Designing an antibody Fv against a pyridoxamine 5'-phosphate oxidase family protein

Target, from Bacteroidota (possibly a single domain): MLGELSISEIETVLTNNVVGRLGAHADGKIYIVPVTYVYETGVVYGHTTEGLKIELLRKNPHCCFEVDEIKAIANWQSVIAWGWFEEVKGTEADKVLEKISARLLPLLPSETSYAARMGPTSAGRTSTQLGNSIVYRIVLTEKTGRYER

Starting Fv, numbered sequentially along each chain: VH: EVQLQESGPSLVKPSQTLSLTCSVTGDSVTNLYWSWIRKFPGNKLEYMGYIKSDGKTIYHPSLKSRISITRDTSKNQYYLQLNSVTTEDTATYYCASLAGDVWGAGTTVTVSS VL: DIVLTQSPATLSVTPGDSVSLSCRASQSVERDLHWYQQKSHESPRLLIKYASVRMSGIPSRFSGSGSGTDFTLSINSVETEDFGMYFCQQSNSWTDTFGGGTKLEIK

Co-folded model of the target and the binder:
């Protein structure tokens, strides 16, 4: 059966996953990449480095975000959301890093892998990515969900 | 569920050090970032500073010479020390998560002779 | 330091009235502006984050708007439980600051 997810089911899919797809577009180019994220009511949080997705999002902060749970070809659910990309700094960046650290650290195979992604002080490790780190949020304005069961 | 509870003296003499404790339950003190905020008579709020999960601190510039925020992971607590207090430090002191979604009940500290 | 100026200092209203509270920042804080409520003998309660994102469990009569330096908290049809202090707070720098507050009181 094909159908639409309820509001509570959409929130559950967003909350229960930590990998999604971020869609950026500018100048006629569409770019979709997997990202690690944390979701809290209406906001997607992320941490990344410089690159094409950031370049496009600085040109056009309106973006698309997708997350899904696929068990089989006829057993899946997915959420598509739209929102505004915002880079964060100061105390707000620390709030985002705290959320990401708390959610992701238990899931990673080693603290060294996490420290390399998150920067120098989140796990008491190296600062090799500090100068290139971008902390961001996406304030979601619209969400839709679909399923097949 | 995360809960916070402040404890410490209700009266401190001028020139002494104010020491407060925040007891954290429902999560490890190393998993989140933790702040101290105070409310003066007249309802003015001041963000004093916070401690990060790696133990580094950020302090309000006006307090930087007098403030220390520390933690003890074995007791699951974090602390405020404010040196050389004056009557102007009379306030209700709150511990809170950095995100601001969890607060302690507050403890009123009077600085008086 | 980023200074947040709230106005008015006091707002006297009758239940059922709609009100707007202002917060003005001394420099742009982008959308890193948050609204707290504090009722008598209670701890502050976060109502709205990022200027306009209502926290879970906050009634829909509360809404926020603005970006940069000018922000508004709106309460549509004030209820008796809404009386108390309202503070804005910014987190766009390394040290958060609060506005001076607006007291919402019964007329």
């Amino acid at each position: 059966m094909l159908g639409e997810l309820s509001i509570s089911e959409i929130e559950t899919v967003l909350t229960n996953n930590v990998v999604g797809r971020l869609g950026a577009h500018a100048d006629g180019k569409i770019y979709i990449v997997p990202v690690t994220y944390v979701y809290e009511t209406g906001v997607v949080y992320g941490h990344t480095t410089e690159g094409l997705k950031i370049e496009l999002l600085r040109k056009n902060p309106h973006c698309c975000f997708e997350v899904d749970e696929i068990k089989a070809i006829a057993n899946w659910q997915s959420v598509i959301a739209w929102g505004w990309f915002e880079e964060v700094k100061g105390t707000e960046a620390d709030k985002v890093l705290e959320k990401i650290s708390a959610r992701l650290l238990p899931l990673l195979p080693s603290e060294t892998s996490y420290a390399a992604r998150m920067g120098p002080t989140s796990a008491g490790r190296t600062s090799t990515q500090l100068g290139n780190s971008i902390v961001y949020r996406i304030v979601l304005t619209e969400k839709t969900g679909r399923y097949e069961r | 569920e995360v809960q916070l509870q402040e404890s410490g003296p209700s009266l401190v003499k001028p020139s002494q050090t104010l020491s407060l404790t925040c007891s954290v339950t429902g999560d490890s003190v190393t998993n989140l970032y933790w702040s101290w905020i105070r409310k003066f008579p007249g309802n003015k709020l001041e963000y004093m500073g916070y401690i990060k999960s790696d133990g580094k601190t950020i302090y309000h510039p006006s307090l930087k010479s007098r403030i220390s925020i520390t933690r003890d992971t074995s007791k699951n607590q974090y602390y405020l020390q404010l040196n050389s207090v004056t009557t102007e430090d009379t306030a209700t002191y709150y511990c809170a998560s950095l995100a601001g979604d969890v607060w302690g009940a507050g403890t009123t500290v009077t600085v008086s002779s | 330091d980023i200074v947040l100026t709230q106005s008015p200092a006091t707002l006297s209203v009758t239940p059922g009235d709609s009100v707007s509270l202002s917060c003005r920042a001394s420099q742009s804080v982008e959308r890193d502006l948050h609204w707290y409520q504090q009722k008598s003998h209670e701890s502050p309660r976060l109502l709205i984050k990022y200027a306009s994102v209502r926290m879970s469990g906050i009634p829909s009569r509360f809404s926020g708007s603005g970006s940069g330096t000018d922000f508004t908290l709106s309460i549509n049809s004030v209820e008796t439980e809404d009386f108390g202090m309202y503070f804005c707070q910014q987190s766009n720098s390394w040290t958060d600051t609060f506005g001076g507050g607006t007291k919402l009181e019964i007329k």

All structures and outcomes here are computed, not measured, and real binding may differ.

Step 1. Q: Would VH K52R outcompete the starting design for the target? A: Plausibly not; their predicted binding is about even. In CDR-H2, arginine keeps lysine's salt bridge to target Asp94 and adds packing on target Pro120. Either positive side chain seems to serve, and Lys52 stays.

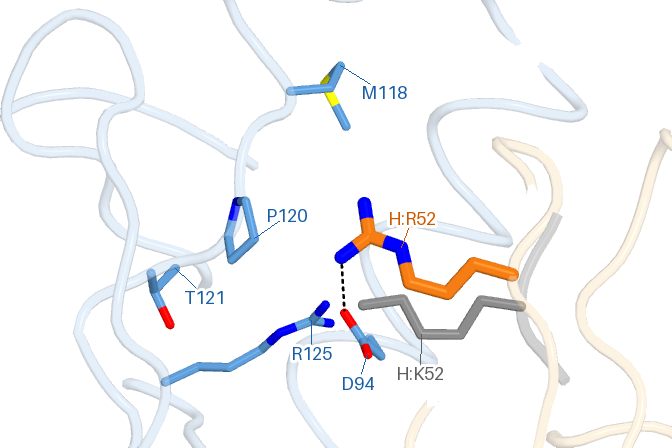
VH K52R near target Asp94 and Pro120, with the old side chain gray, the new one orange and target residues blue. Each close-up shows one of several predicted models, with close polar atoms joined by dashes; a bond that most other predictions lack is treated as absent in the text.

Step 2. Q: Before ordering VH S53I + VL N92D, should I expect binding to suffer? A: Yes, predicted binding falls sharply. Ser53 in CDR-H2 had no steady contact, and Asn92 in CDR-L3 only grazed target Lys89 and Gly90. The variant has no reliable placement on the target, which those sparse contacts cannot explain.

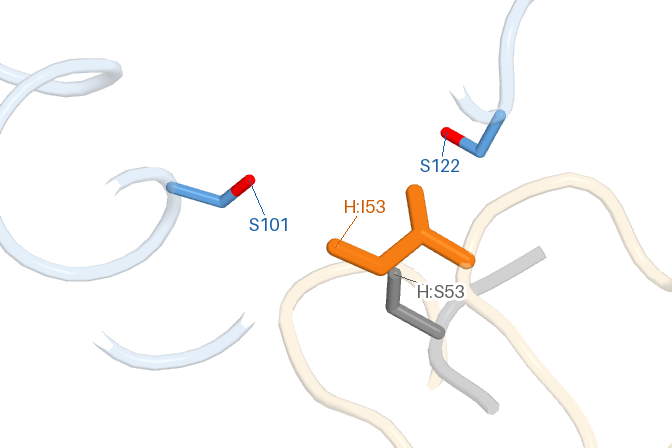
VH S53I near target Ser101 and Ser122.

Step 3. Q: How does VH Y33V + G100N affect the thermodynamic favourability of binding? A: It is predicted to rise, and both mutations carry forward. In CDR-H1, Tyr33 lay against target Asp94 and Glu98, with a backbone hydrogen bond to the latter; Val33 keeps only the Glu98 packing. In CDR-H3, Asn100 brushes target Lys99, where glycine had no steady contact.

New hydrogen bonds join VH Ser53 to target Glu98 and the VH Ala99 backbone to target Lys99, while VL Asp96 gains a salt bridge to target Lys95. The loops may settle better against this charged helix, though neither mutation can be credited alone.

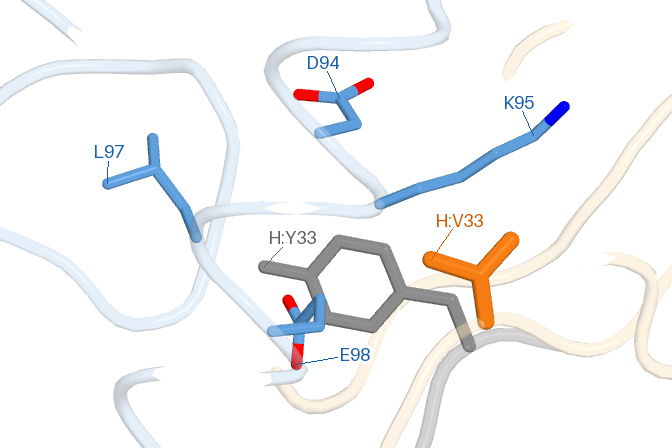
VH Y33V near target Asp94, Lys95 and Glu98.

Step 4. Q: Is VH Y50D + VL S91L an improvement on the best design so far? A: No, it is a large predicted setback, with no dependable pose. Tyr50 in CDR-H2 packed on target Thr91 and hydrogen-bonded to target Asp94, which aspartate might repel. Ser91 in CDR-L3 hydrogen-bonded to target Thr91 and Glu92, where leucine brings bulk and no hydroxyl. Either could be responsible.

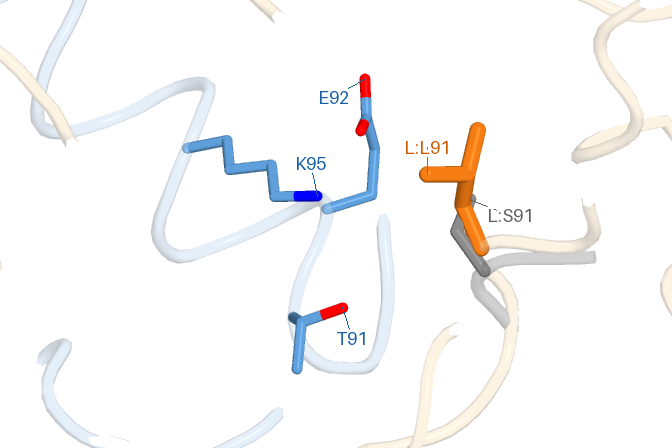
VL S91L near target Thr91, Glu92 and Lys95.

Step 5. Q: Is VH L32Y + S53W worth making? A: Probably not; binding is predicted to drop steeply. In CDR-H1, Tyr32 keeps leucine's packing on target Glu98 and reaches target Ala102. Trp53 packs on target Asp94, Leu97 and Pro120 but gives up serine's hydrogen bond to Glu98. The extra bulk may fit poorly despite touching more of the target.

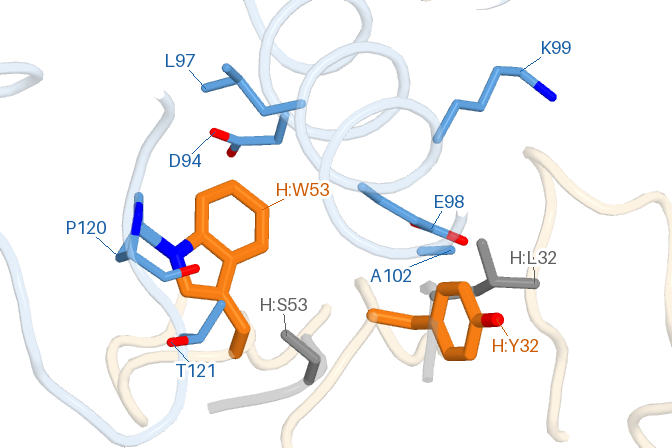
VH L32Y + S53W near target Leu97, Glu98, Ala102 and Pro120.

Step 6. Q: Would VH Y50F outcompete the best design so far? A: Plausibly yes; predicted binding improves, and Phe50 is kept. The ring still packs on target Thr91 but loses tyrosine's contacts with target Asp94, while VH Leu32 gains packing on target Lys99. Burying a hydroxyl costs it its bonds to water, and tyrosine's hydrogen bond may not have repaid that cost.

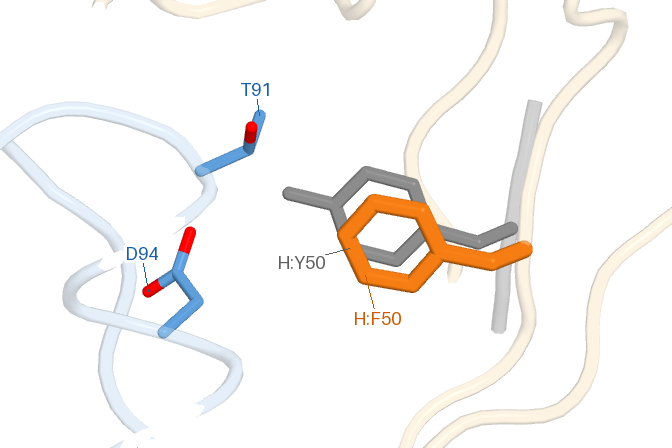
VH Y50F near target Thr91 and Asp94.

Step 7. Q: Before I order VH S53I + VL N92D on this background, does it hurt binding? A: Yes, badly, by prediction, and no clear pose emerges. Ser53 now hydrogen-bonds to target Glu98 through both backbone and side chain, and Asn92 rests on target Lys89. Isoleucine cannot supply the hydroxyl, but the pair leaves each mutation's share unresolved.

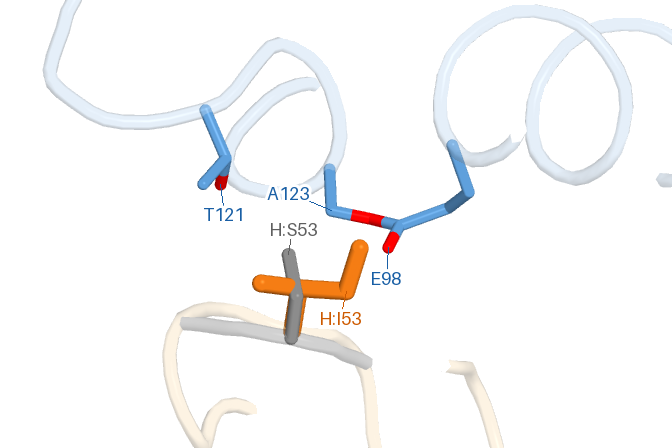
VH S53I, overlaid on the earlier design's pose, near target Glu98 and Thr121.

Step 8. Q: What does VH W34L do to the favourability of binding? A: It is expected to fall greatly. Neither side chain at this CDR-H1 position steadily touches the target, yet VH Ser53 loses its bonds to target Glu98 and VH Leu32 leaves target Lys99. New CDR-H3 packing on target Lys95 does not compensate. Tryptophan probably supports the loops from within.

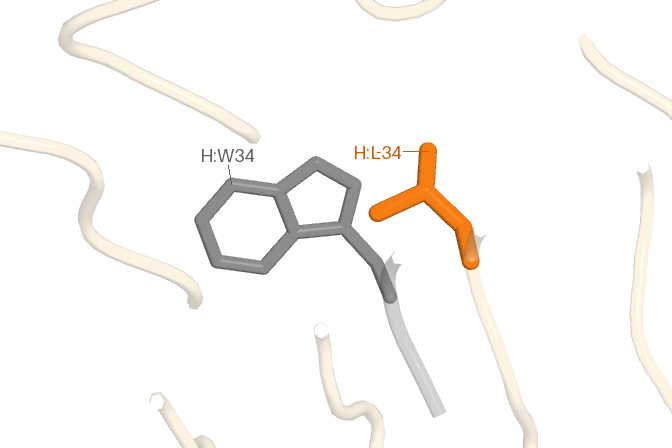
VH W34L, with no target residue close enough to draw.

Step 9. Q: Does VL N92D improve on the best design so far? A: No, predicted binding is weaker. Aspartate keeps asparagine's packing on target Lys89 and adds a salt bridge, as does VL Glu30, but the VH Ala99 backbone loses its bond to target Lys99. Exposed salt bridges often earn little, and extra negative charge may be unwelcome on this acidic surface.

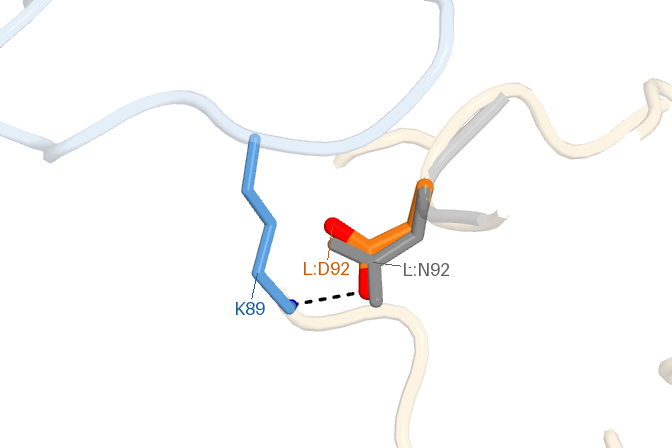
VL N92D beside target Lys89.

Step 10. Q: Would VL K49Q + N92Y be worthwhile? A: Probably not; a large loss is predicted, and the binding pose becomes uncertain. Framework Lys49 skimmed target Glu40, Thr41, Val43 and Tyr45, while Asn92 packed on target Lys89. Removing a positive charge near Glu40 or crowding CDR-L3 with a ring could each contribute.

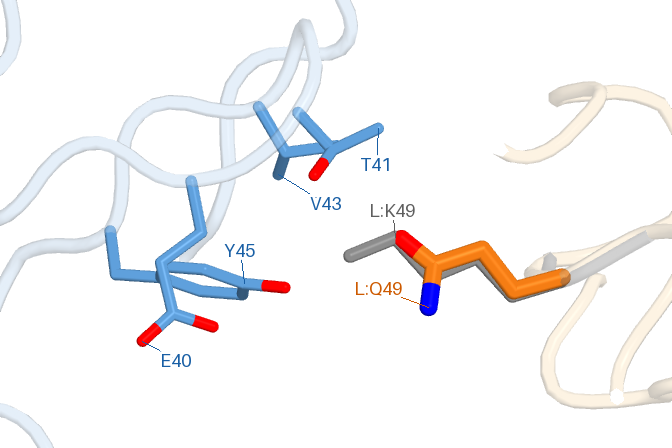
VL K49Q, overlaid on the earlier design's pose, near target Glu40, Val43 and Tyr45.

Step 11. Q: Would VH S53I alone outcompete the best design so far? A: No, it is predicted to lose heavily, with no convincing placement. Isoleucine is therefore enough by itself to upset the modelled complex. Losing serine's hydroxyl bond to target Glu98 may matter, but step 2 fared poorly before that bond existed, so branched bulk may also be a problem.

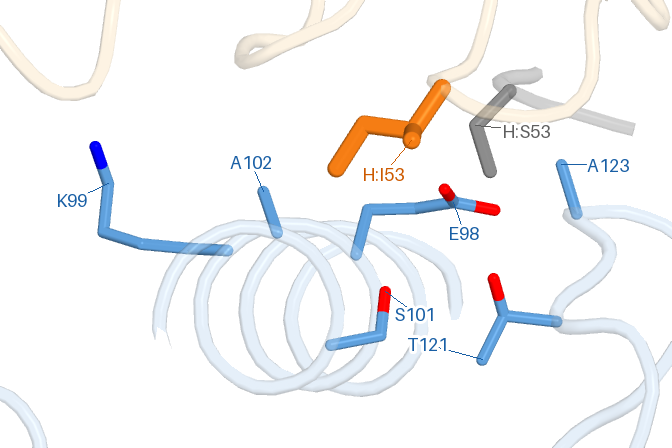
VH S53I near target Glu98, Ser101 and Ala102.

Step 12. Q: Before VL D32N + W94Y goes on the order sheet, does it hurt binding? A: Yes, severely, in the prediction; the variant finds no trustworthy pose. Asp32 in CDR-L1 sat near the like charge of target Glu92 but formed a salt bridge with target Arg137. Trp94 in CDR-L3 packed on target Gly90. Neutral asparagine forfeits the bridge, a plausible cause, though tyrosine may contribute.

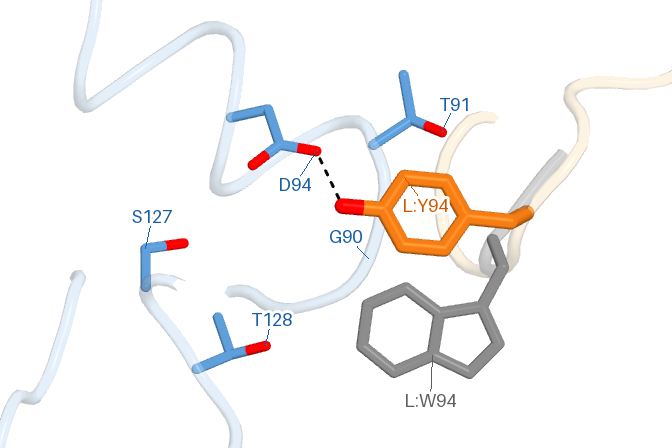
VL W94Y near target Gly90, Thr91 and Asp94.

Step 13. Q: How does VL W94N change the favourability of binding? A: The prediction has it going up, and Asn94 is kept. Tryptophan's packing on target Gly90 gives way to a light touch on target Thr91, and VL Asp96 regains packing on that threonine. A smaller polar residue may let CDR-L3 sit more comfortably at the start of the helix.

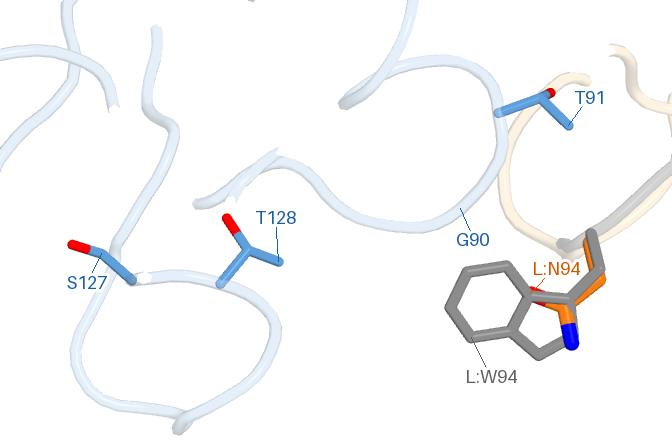
VL W94N near target Gly90 and Thr91.

Step 14. Q: Is VH F50L + VL N92F an improvement? A: No, it is computed to bind far less well. Leu50 loses the packing that phenylalanine now makes on target Thr91 and Asp94, and VH Leu32 loses its hold on target Glu98 and Lys99. Phe92, like asparagine, only grazes the target around Lys89. The missing VH ring is a likely cause, though it is not tested alone.

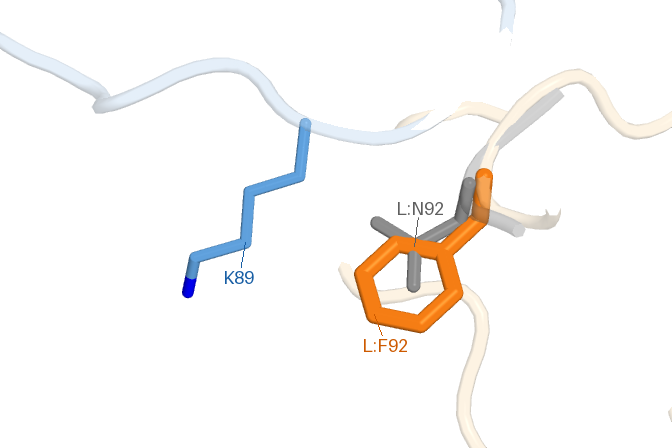
VL N92F beside target Lys89.

Step 15. Q: What about VL N94Y + D96H, is it worth it? A: Probably not; predicted binding declines sharply. Where asparagine brushed target Thr91, Tyr94 packs on target Gly90, Thr91 and Asp94 and hydrogen-bonds to the last. His96, also in CDR-L3, keeps aspartate's hydrogen bond to Thr91 but loses the salt bridge to target Lys95. VH Val33 and Phe50 also shed packing, perhaps because of renewed bulk, the lost charge, or both.

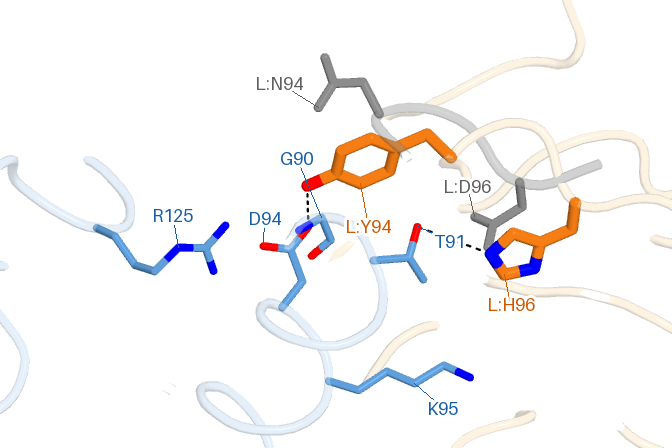
VL N94Y + D96H near target Thr91, Asp94 and Lys95.

Step 16. Q: Would VH S53P + VL T95R outcompete the best design so far? A: No, it is expected to lose by a wide margin, and its placement is unclear. Proline has neither the hydroxyl nor the backbone NH that serine can offer target Glu98. Thr95 in CDR-L3 only skimmed target Thr91, and arginine may be too long there. Their effects cannot be separated.

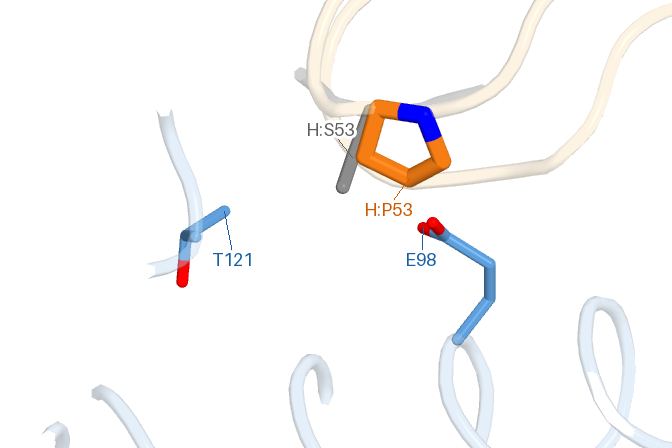
VH S53P, overlaid on the earlier design's pose, near target Glu98 and Thr121.

Step 17. Q: Should I expect VH A99K + VL T95R to hurt binding if I order it? A: Yes, predicted binding suffers greatly, without a settled pose. Ala99 in CDR-H3 lightly touched target Lys99, so lysine would bring bulk and like charge toward target Lys95 and Lys99. Arginine again replaces the threonine beside target Thr91 and could also be responsible.

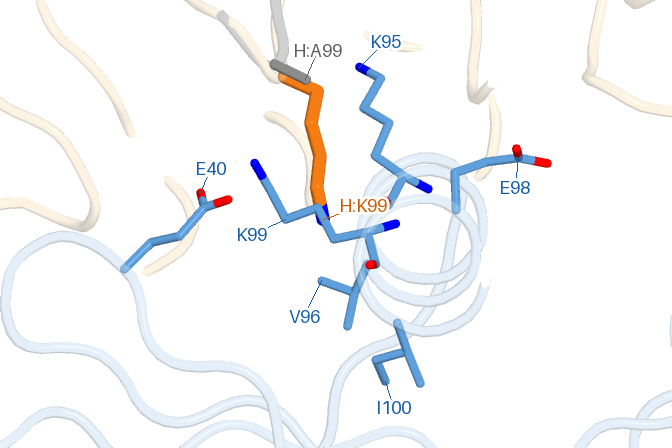
VH A99K, overlaid on the earlier design's pose, near target Lys95, Glu98 and Lys99.

The best design overall comes from step 13 and carries VH Y33V + Y50F + G100N and VL W94N. It is predicted to bind far better than the start, with a confidently modelled interface.

Final Fv: VH: EVQLQESGPSLVKPSQTLSLTCSVTGDSVTNLVWSWIRKFPGNKLEYMGFIKSDGKTIYHPSLKSRISITRDTSKNQYYLQLNSVTTEDTATYYCASLANDVWGAGTTVTVSS VL: DIVLTQSPATLSVTPGDSVSLSCRASQSVERDLHWYQQKSHESPRLLIKYASVRMSGIPSRFSGSGSGTDFTLSINSVETEDFGMYFCQQSNSNTDTFGGGTKLEIK

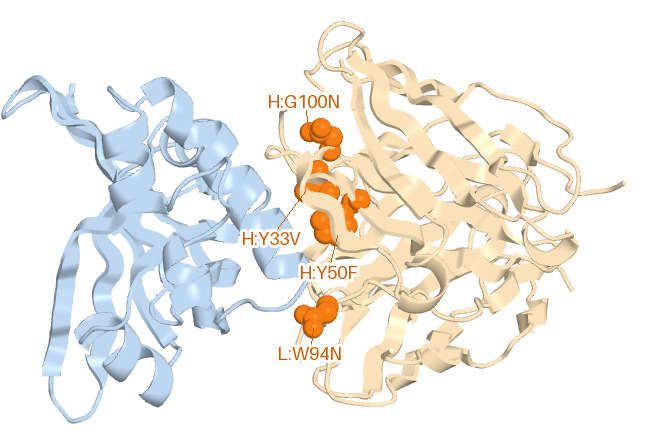
The final complex, with the target pale blue, the binder pale orange and side chains that differ from the start as orange spheres.

The predictions favor a close fit along the target helix from Thr91 to Lys99. In VH, that means compact Leu32 and Val33 against the helix, a phenylalanine ring at 50 on target Thr91 and Asp94, a positive charge at 52 for Asp94, serine at 53 for target Glu98, and Trp34 as likely internal support.

In VL, the favored designs keep Ser91 and Ser93 hydrogen-bonded at the start of the helix, a small polar residue at 94, and Asp96 facing target Lys95. On the neighbouring strands, VL Arg31 and Asp32 pair with target Glu86 and Arg137, while VL Tyr50 covers target Val43 and Tyr45. Several of these are retained throughout rather than individually tested.

The predictions argue against isoleucine at VH 53, leucine at VH 34 and aspartate at VL 92. On evidence from paired mutations, they also discourage large side chains at VH 53 and 99 or VL 92 and 95, and removal of the acids at VL 32 and 96. Extra contacts alone are a poor guide, since every predicted gain here involves trimming an aromatic side chain.